# Fitting an antibody to the surface of YcnE

A site that mixes hydrophobic patches with charged side chains poses a double problem: a binder must cover the oily surface while compensating any polar group that it takes away from water. Here that site lies on the putative monooxygenase YcnE from Bacillus, and the binder is an antibody Fv.

Target sequence: MIVLQAYIKVKPEKREEFLSEAQSLVQHSRAEEGNAQYDLFEKVGEENTFVMLEKWKDEAAMKFHNETAHFQGFVAKGKELLSAPLDVVRTELSE

Starting design: VH: QITLKESGPTLVKPTQTLTLTCTFSGFSDSTTMIDISWIRQPPGKALEWLASILWMDLQLYNPSLKSRLTVTKDTSKNQVVLTMTNMDPVDTATYYCARVYLLELDYWGQGTLVTVSS VL: DIQMTQSPSSLSTSVGDRVTITCRASQDISDLVAWYQQKPGKAPKLLIYDASTLQSGVASRFSGSGSGTDFTFTISSLQPEDVATYFCQQTHSLHFTFGQGTKLEIK

Structure prediction before any mutation:
Amino acid sequence: MIVLQAYIKVKPEKREEFLSEAQSLVQHSRAEEGNAQYDLFEKVGEENTFVMLEKWKDEAAMKFHNETAHFQGFVAKGKELLSAPLDVVRTELSE
Amino acid sequence: QITLKESGPTLVKPTQTLTLTCTFSGFSDSTTMIDISWIRQPPGKALEWLASILWMDLQLYNPSLKSRLTVTKDTSKNQVVLTMTNMDPVDTATYYCARVYLLELDYWGQGTLVTVSS
Amino acid sequence: DIQMTQSPSSLSTSVGDRVTITCRASQDISDLVAWYQQKPGKAPKLLIYDASTLQSGVASRFSGSGSGTDFTFTISSLQPEDVATYFCQQTHSLHFTFGQGTKLEIK
């Protein structure tokens, strides 16, 4: 099991577009067989700072996710929506 | 101080496989992701994007070269490795690695000239 | 993939002259263009991003403009140290593409 915490900083003027794109990303990512969790949270007290909490079955599931149109489309839009590159913490859980 | 440096062979024979290593340092968050692209430039010619490794392991390739390219990342060594198979004299170029920041290439290595000849 | 067509391919002009280089995208890319300077024997250096925003530490004689498909890079008053090849890059997609470059020389 692979756990990702992806920290996301959003341009204030792009908040609504980001939330719309993120909802689509969450919906499609949860439909992937190898996905165990895909949830977006906003940091209390720090508007437009988010974390995506992701759980993937294994490396193969993560590789499949990385190749999806919904993920690559979201990464490409990051140029327009985000104020900084994503900051990701990865944790591997033994099974 | 952020730096990138390409390393690998400078002379390769036709049909051989080229392996280049990009070593990066000076990033304060070496435990997080570093997004890297490989770009080449034949002498006196335009820049050509080869491959990127973004995010954790999103691998992207120039479609015209995809069957010949592999890009991998070893975060424990601060390295990204490009492999290009079946080298030909037309692949003679300076090869660069560069950091991708919001899709711009803001830090470049010095480049390494790779000559492909018999 | 997005094609970037740059013109002219080369330019020879005098110190103090205004230099203009253009780049055209094969589709609407908003303002998502970067411009690079490459001096002889050196790696490219990012000068301008988002069509018109100067990278930190870049001289104010460099500027950019445009949106949609047509973009312009300008040097207001050419200096001797500006001898280089200049490239545009679209930053709209993950498949990076560059203009063919403009070699700038001084007469």
């Amino acid at each position: 099991m692979i756990v990702l915490q992806a920290y996301i900083k959003v341009k204030p003027e792009k908040r609504e577009e980001f939330l719309s794109e993120a909802q689509s990303l969450v919906q499609h990512s949860r439909a992937e067989e190898g996905n165990a969790q895909y949830d977006l949270f906003e940091k209390v007290g720090e508007e437009n700072t988010f974390v995506m909490l992701e759980k993937w079955k294994d490396e193969a599931a993560m590789k499949f996710h990385n190749e999806t149109a919904h993920f690559q489309g979201f990464v490409a839009k990051g140029k327009e929506l985000l104020s900084a590159p994503l900051d990701v913490v990865r944790t591997e859980l033994s099974e | 101080q952020i730096t990138l440096k390409e390393s690998g062979p400078t002379l390769v024979k036709p049909t051989q496989t080229l392996t280049l290593t990009c070593t990066f340092s000076g990033f304060s968050d070496s435990t997080t992701m570093i997004d890297i692209s490989w770009i080449r430039q034949p002498p006196g010619k335009a820049l050509e994007w080869l491959a990127s490794i973004l995010w954790m392991d999103l691998q992207l390739y120039n479609p015209s070269l995809k069957s010949r390219l592999t890009v991998t990342k070893d975060t424990s060594k601060n390295q990204v490795v490009l492999t290009m198979t079946n080298m030909d004299p037309v692949d003679t170029a300076t090869y660069y690695c560069a950091r991708v920041y919001l899709l711009e290439l803001d830090y470049w290595g010095q480049g390494t000239l790779v000559t492909v000849s018999s | 993939d997005i094609q970037m067509t740059q013109s002219p391919s080369s330019l020879s002009t005098s110190v103090g002259d205004r230099v203009t280089i253009t780049c055209r995208a094969s589709q609407d890319i908003s303002d998502l263009v970067a411009w690079y300077q490459q001096k002889p024997g050196k790696a490219p250096k990012l000068l301008i991003y988002d069509a018109s925003t100067l990278q930190s530490g870049v001289a104010s004689r460099f500027s950019g403009s445009g949106s949609g498909t047509d973009f312009t890079f300008t040097i207001s008053s050419l200096q001797p140290e500006d001898v280089a090849t200049y490239f545009c890059q679209q930053t709209h997609s993950l498949h990076f593409t560059f203009g063919q470059g403009t070699k700038l020389e001084i007469k």

All structures and outcomes here are computed predictions, not measurements. Each variant is made from the best design so far and ranked against it. Numbering is sequential along each chain and follows no antibody scheme.

## CDR-L2 and CDR-H3 at the target's K79

Light-chain D50 forms a salt bridge with the target's K79. What does light-chain D50W do?

Predicted affinity falls sharply. The variant cannot be placed reliably on the target, but a bulky, neutral indole is probably a poor substitute for a small carboxylate beside lysine.

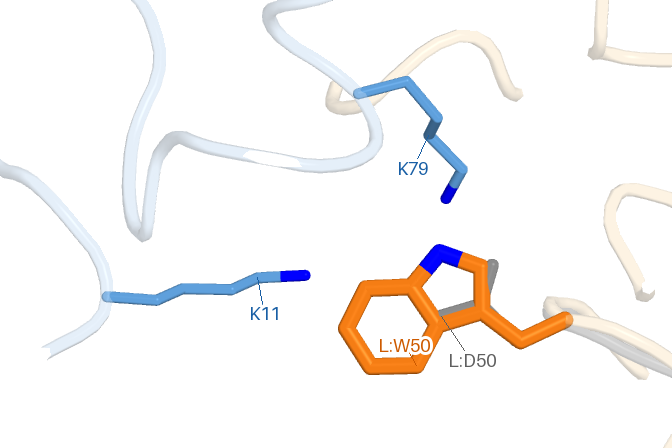
Light-chain D50W is overlaid on the earlier design's pose, with the old side chain gray, the new one orange, and target K11 and K79 blue. In every panel, a dashed line is a polar contact in that particular model; the description keeps to bonds found in a majority of the models.

Heavy-chain E104, in CDR-H3, makes its own salt bridge to that lysine. How does heavy-chain E104Y fare?

The mutation is predicted to be very damaging, and no dependable complex emerges. Tyrosine can form hydrogen bonds, but presumably cannot replace the negative charge.

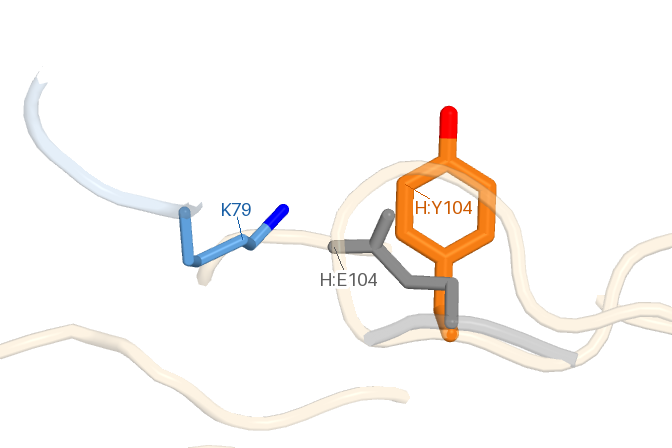
Heavy-chain E104Y is overlaid on the earlier design's pose beside target K79.

## CDR-H2 and the target's helices

Heavy-chain L58 rests against the target's N66 and Q72. What follows from enlarging it with L58W?

This is predicted to weaken binding. The binding geometry becomes uncertain, perhaps because tryptophan is too large for the space.

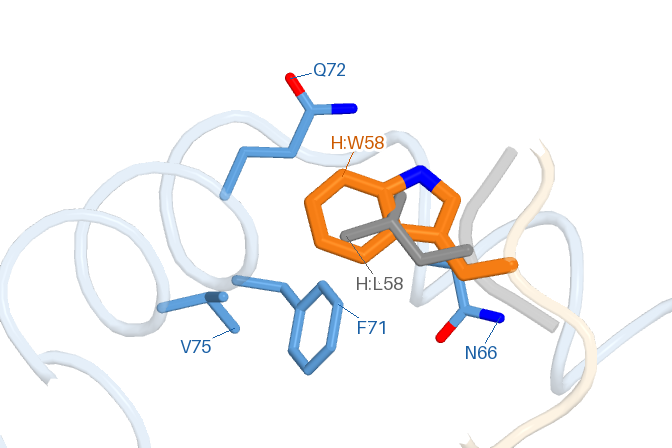
Heavy-chain L58W is shown with target N66, F71, Q72 and V75.

Next door, heavy-chain Q59 only grazes the target's K63. Does Q59L matter?

It is predicted to be tolerated, ranking about level, and is not kept. The leucine finds no consistent partner, suggesting a peripheral position. Elsewhere, heavy-chain L58 and E104 gain packing against target V75 and K79 respectively, while heavy-chain W55 loses touch with target V88.

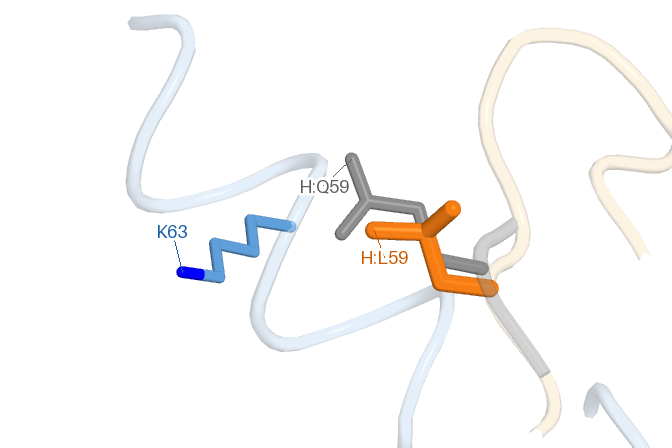
Heavy-chain Q59L is shown with target K63.

What if heavy-chain L58, lying against target N66 and Q72, turns polar through L58N?

Predicted affinity falls steeply, and the model settles on no clear arrangement. Asparagine is close to leucine in size, so the position appears to need hydrophobicity as well as fit.

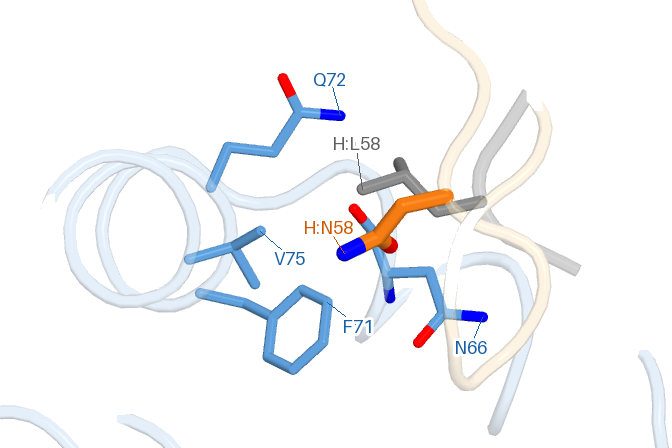
Heavy-chain L58N appears beside target N66, F71, Q72 and V75.

## The light chain and CDR-H3 along the helical face

Light-chain H92, in CDR-L3, brushes the target's A76. What is the effect of H92K?

It is predicted to be advantageous and is carried forward. The lysine makes only glancing contact with target A76 and E80, while heavy-chain T31 gains a hydrogen bond to target D87. Attraction to the acidic E80 may help, though these contacts do not settle the cause.

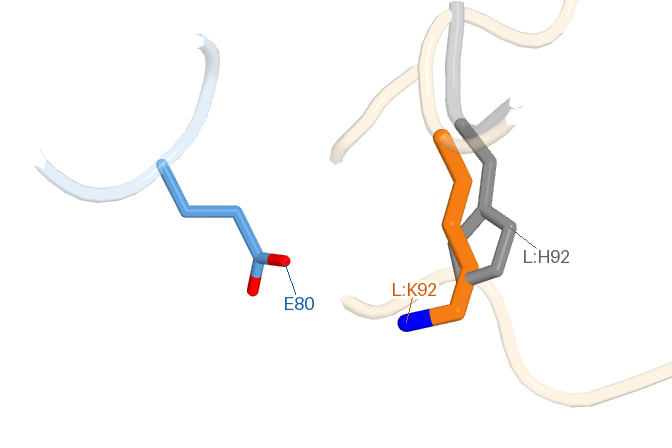
Light-chain H92K is shown with target E80.

How does the design respond when light-chain D50S replaces the aspartate that pairs with target K79?

The variant is far inferior by the score. Serine hydrogen-bonds to the lysine, and heavy-chain L103 gains contact with target A76, but a neutral hydrogen bond apparently cannot stand in for the charge pair.

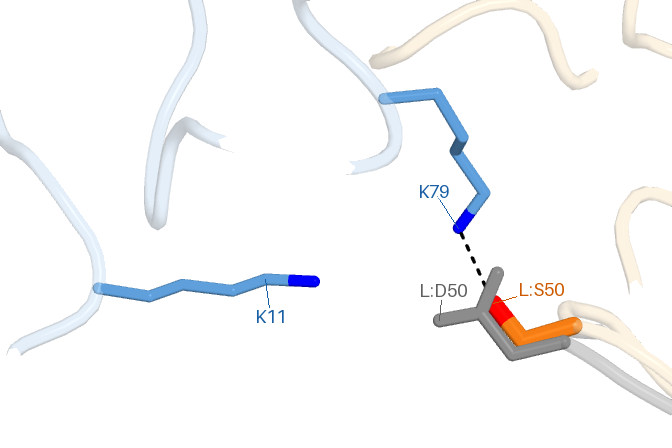
Light-chain D50S is shown with target K11 and K79.

Light-chain L94, in CDR-L3, nestles against the target's Q72, V75 and A76. What comes of L94V?

It is predicted to weaken binding greatly, leaving no trustworthy placement. Valine is hydrophobic too, but being shorter and branched nearer the backbone, it may not reach the helix.

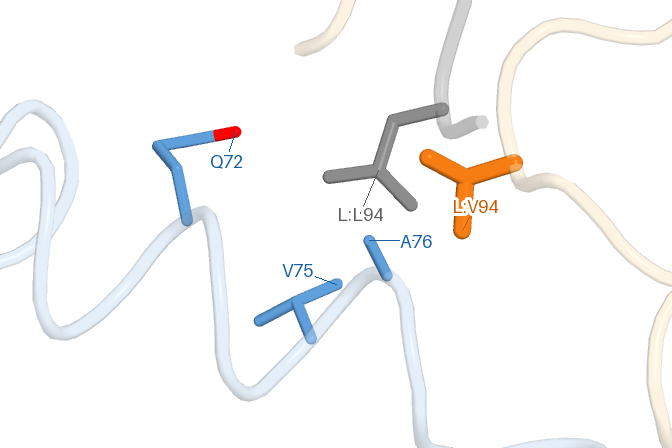
Light-chain L94V appears with target Q72, V75 and A76.

Heavy-chain E104 now both lies against target K79 and forms a salt bridge with it. What does shortening it with E104D do?

Predicted affinity rises, and the mutation joins light-chain H92K in the best design so far. Aspartate keeps the salt bridge without the packing. Its shorter chain may hold the charge in place at a smaller cost in flexibility.

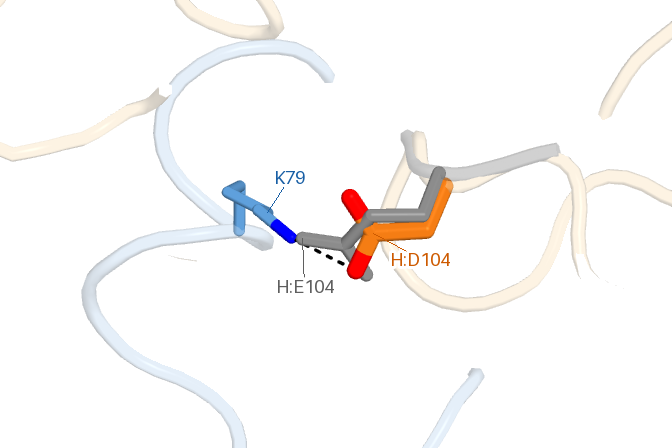
Heavy-chain E104D is shown with target K79.

## Hydrophobic patches and their charged neighbours

In CDR-H2, heavy-chain W55 touches target F71, V75 and L86, and heavy-chain M56 touches target L4, V88 and R90. How does W55F+M56D rank?

The pair is predicted to be severely damaging, and its position on the target is unresolved. Placing aspartate against a largely hydrophobic patch is a plausible cause, but neither mutation is tested alone.

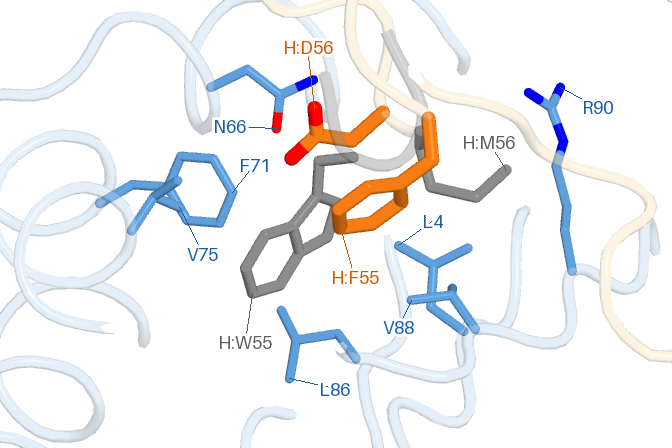
Heavy-chain W55F+M56D is shown with target L4, N66, F71, V75, L86, V88 and R90.

Heavy-chain D104 pairs with target K79, while light-chain L94 covers target Q72, V75 and A76. What happens with heavy-chain D104Q + light-chain L94Y?

Predicted affinity falls a long way, with no reliable structure to inspect. The lost charge, crowding by the aromatic ring, or both could be responsible.

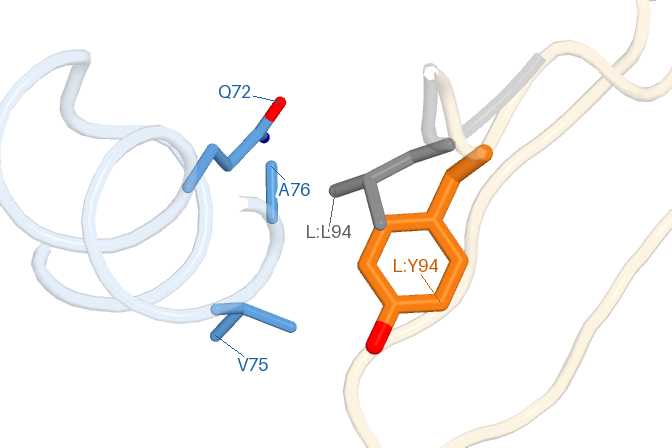
Light-chain L94Y is overlaid on the earlier design's pose near target Q72, V75 and A76.

Light-chain D50E lengthens the other acid bridging to target K79. Where does this variant stand?

It is inferior by the score. The salt bridge persists, so the contacts do not explain the drop. Glutamate may simply be longer than the gap requires.

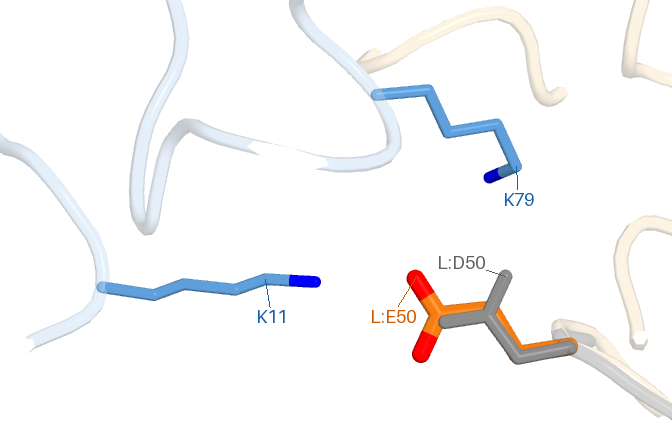
Light-chain D50E appears with target K11 and K79.

Heavy-chain M33, in CDR-H1, leans on target V88, and heavy-chain W55 on target F71, V75 and L86. What does M33N+W55P bring?

The pair is predicted to strengthen binding, and both mutations are kept. Asparagine lies against target D87 and hydrogen-bonds to it and to the backbone of target V88. Proline retains contact with target L86, while heavy-chain M56 gains target F71 and loses R90. New hydrogen bonds to the strand and a repacked loop may outweigh the lost tryptophan surface, though the credit cannot be divided.

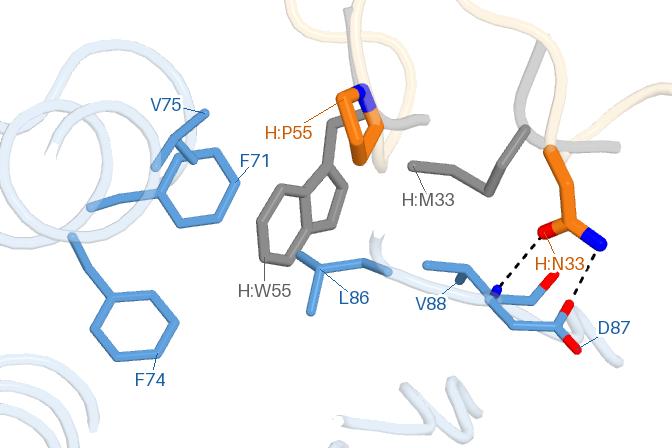
Heavy-chain M33N+W55P is shown with target F71, F74, V75, L86, D87 and V88.

Heavy-chain L102, in CDR-H3, makes a backbone hydrogen bond to target K79 and touches A84 and P85. Light-chain L32, in CDR-L1, meets target K79 and E80. How does heavy-chain L102I + light-chain L32Y compare?

Predicted affinity falls. All those contacts survive, the isoleucine adds packing against target K79, and light-chain K92 gains a salt bridge to target E80. The contacts therefore leave the result unexplained, and neither mutation can be singled out.

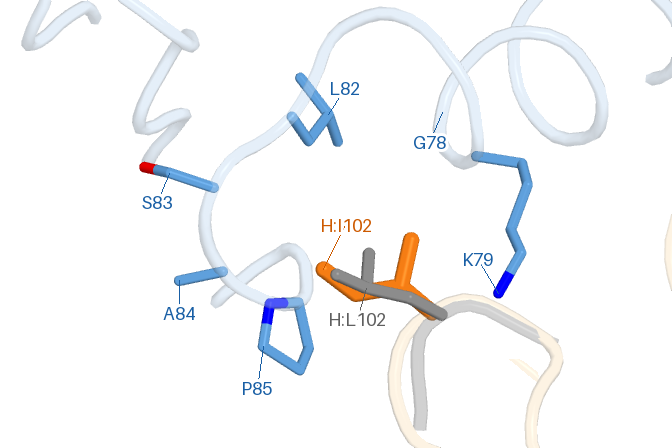
Heavy-chain L102I is shown with target G78, K79, L82, S83, A84 and P85.

Heavy-chain M56 sits against target L4, F71 and V88, with a backbone hydrogen bond to N66, and light-chain D50 pairs with target K79. What results from heavy-chain M56L + light-chain D50R?

The combination is predicted to be highly damaging. Leucine preserves the methionine's contacts, whereas arginine lies against target K79 without a salt bridge and brings positive charge near target K11. Heavy-chain L103 and light-chain T91 gain contacts with target A76 and K79 respectively. Charge reversal is the likelier cause, although it is not isolated.

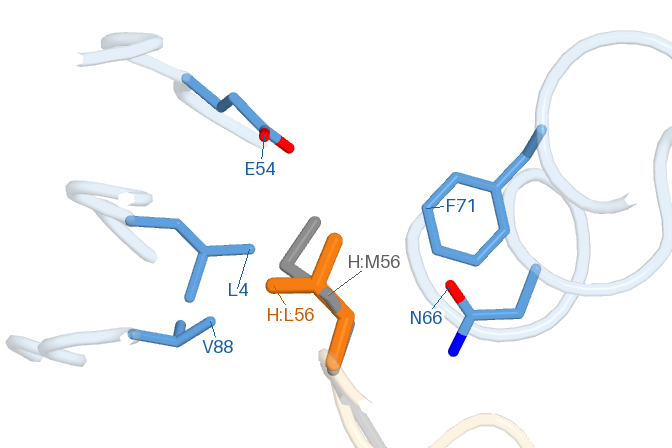
Heavy-chain M56L appears with target L4, E54, N66, F71 and V88.

## The whole interface

The best design overall carries light-chain H92K and heavy-chain M33N+W55P+E104D, and is far superior to the start by the score.

Final design: VH: QITLKESGPTLVKPTQTLTLTCTFSGFSDSTTNIDISWIRQPPGKALEWLASILPMDLQLYNPSLKSRLTVTKDTSKNQVVLTMTNMDPVDTATYYCARVYLLDLDYWGQGTLVTVSS VL: DIQMTQSPSSLSTSVGDRVTITCRASQDISDLVAWYQQKPGKAPKLLIYDASTLQSGVASRFSGSGSGTDFTFTISSLQPEDVATYFCQQTKSLHFTFGQGTKLEIK

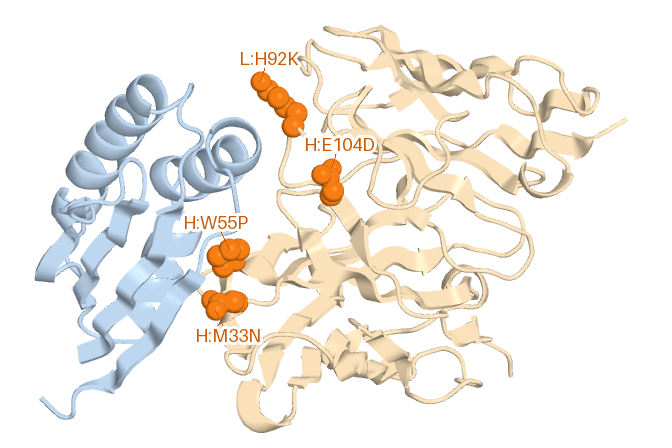
The final complex shows the target in pale blue and the binder in pale orange, with side chains that differ from the start as orange spheres.

The predictions favor short acids at light-chain 50 and heavy-chain 104, both paired with the target's K79. Light-chain L32 and heavy-chain L102 and L103 also surround that lysine, and heavy-chain Y101 covers target P85. Near target E80, lysine is preferred to histidine at light-chain 92.

Along the helical face, they favor leucine at heavy-chain 58 and light-chain 94. Toward the strands, they favor heavy-chain N33 and P55 together, providing hydrogen bonds and compact packing, with hydrophobic heavy-chain M56 against target L4, F71 and V88.

They argue against removing, reversing or lengthening either acid beside target K79, against a bulky or polar residue at heavy-chain 58, and against shortening light-chain L94. Less certainly, they also disfavor an acid at heavy-chain 56.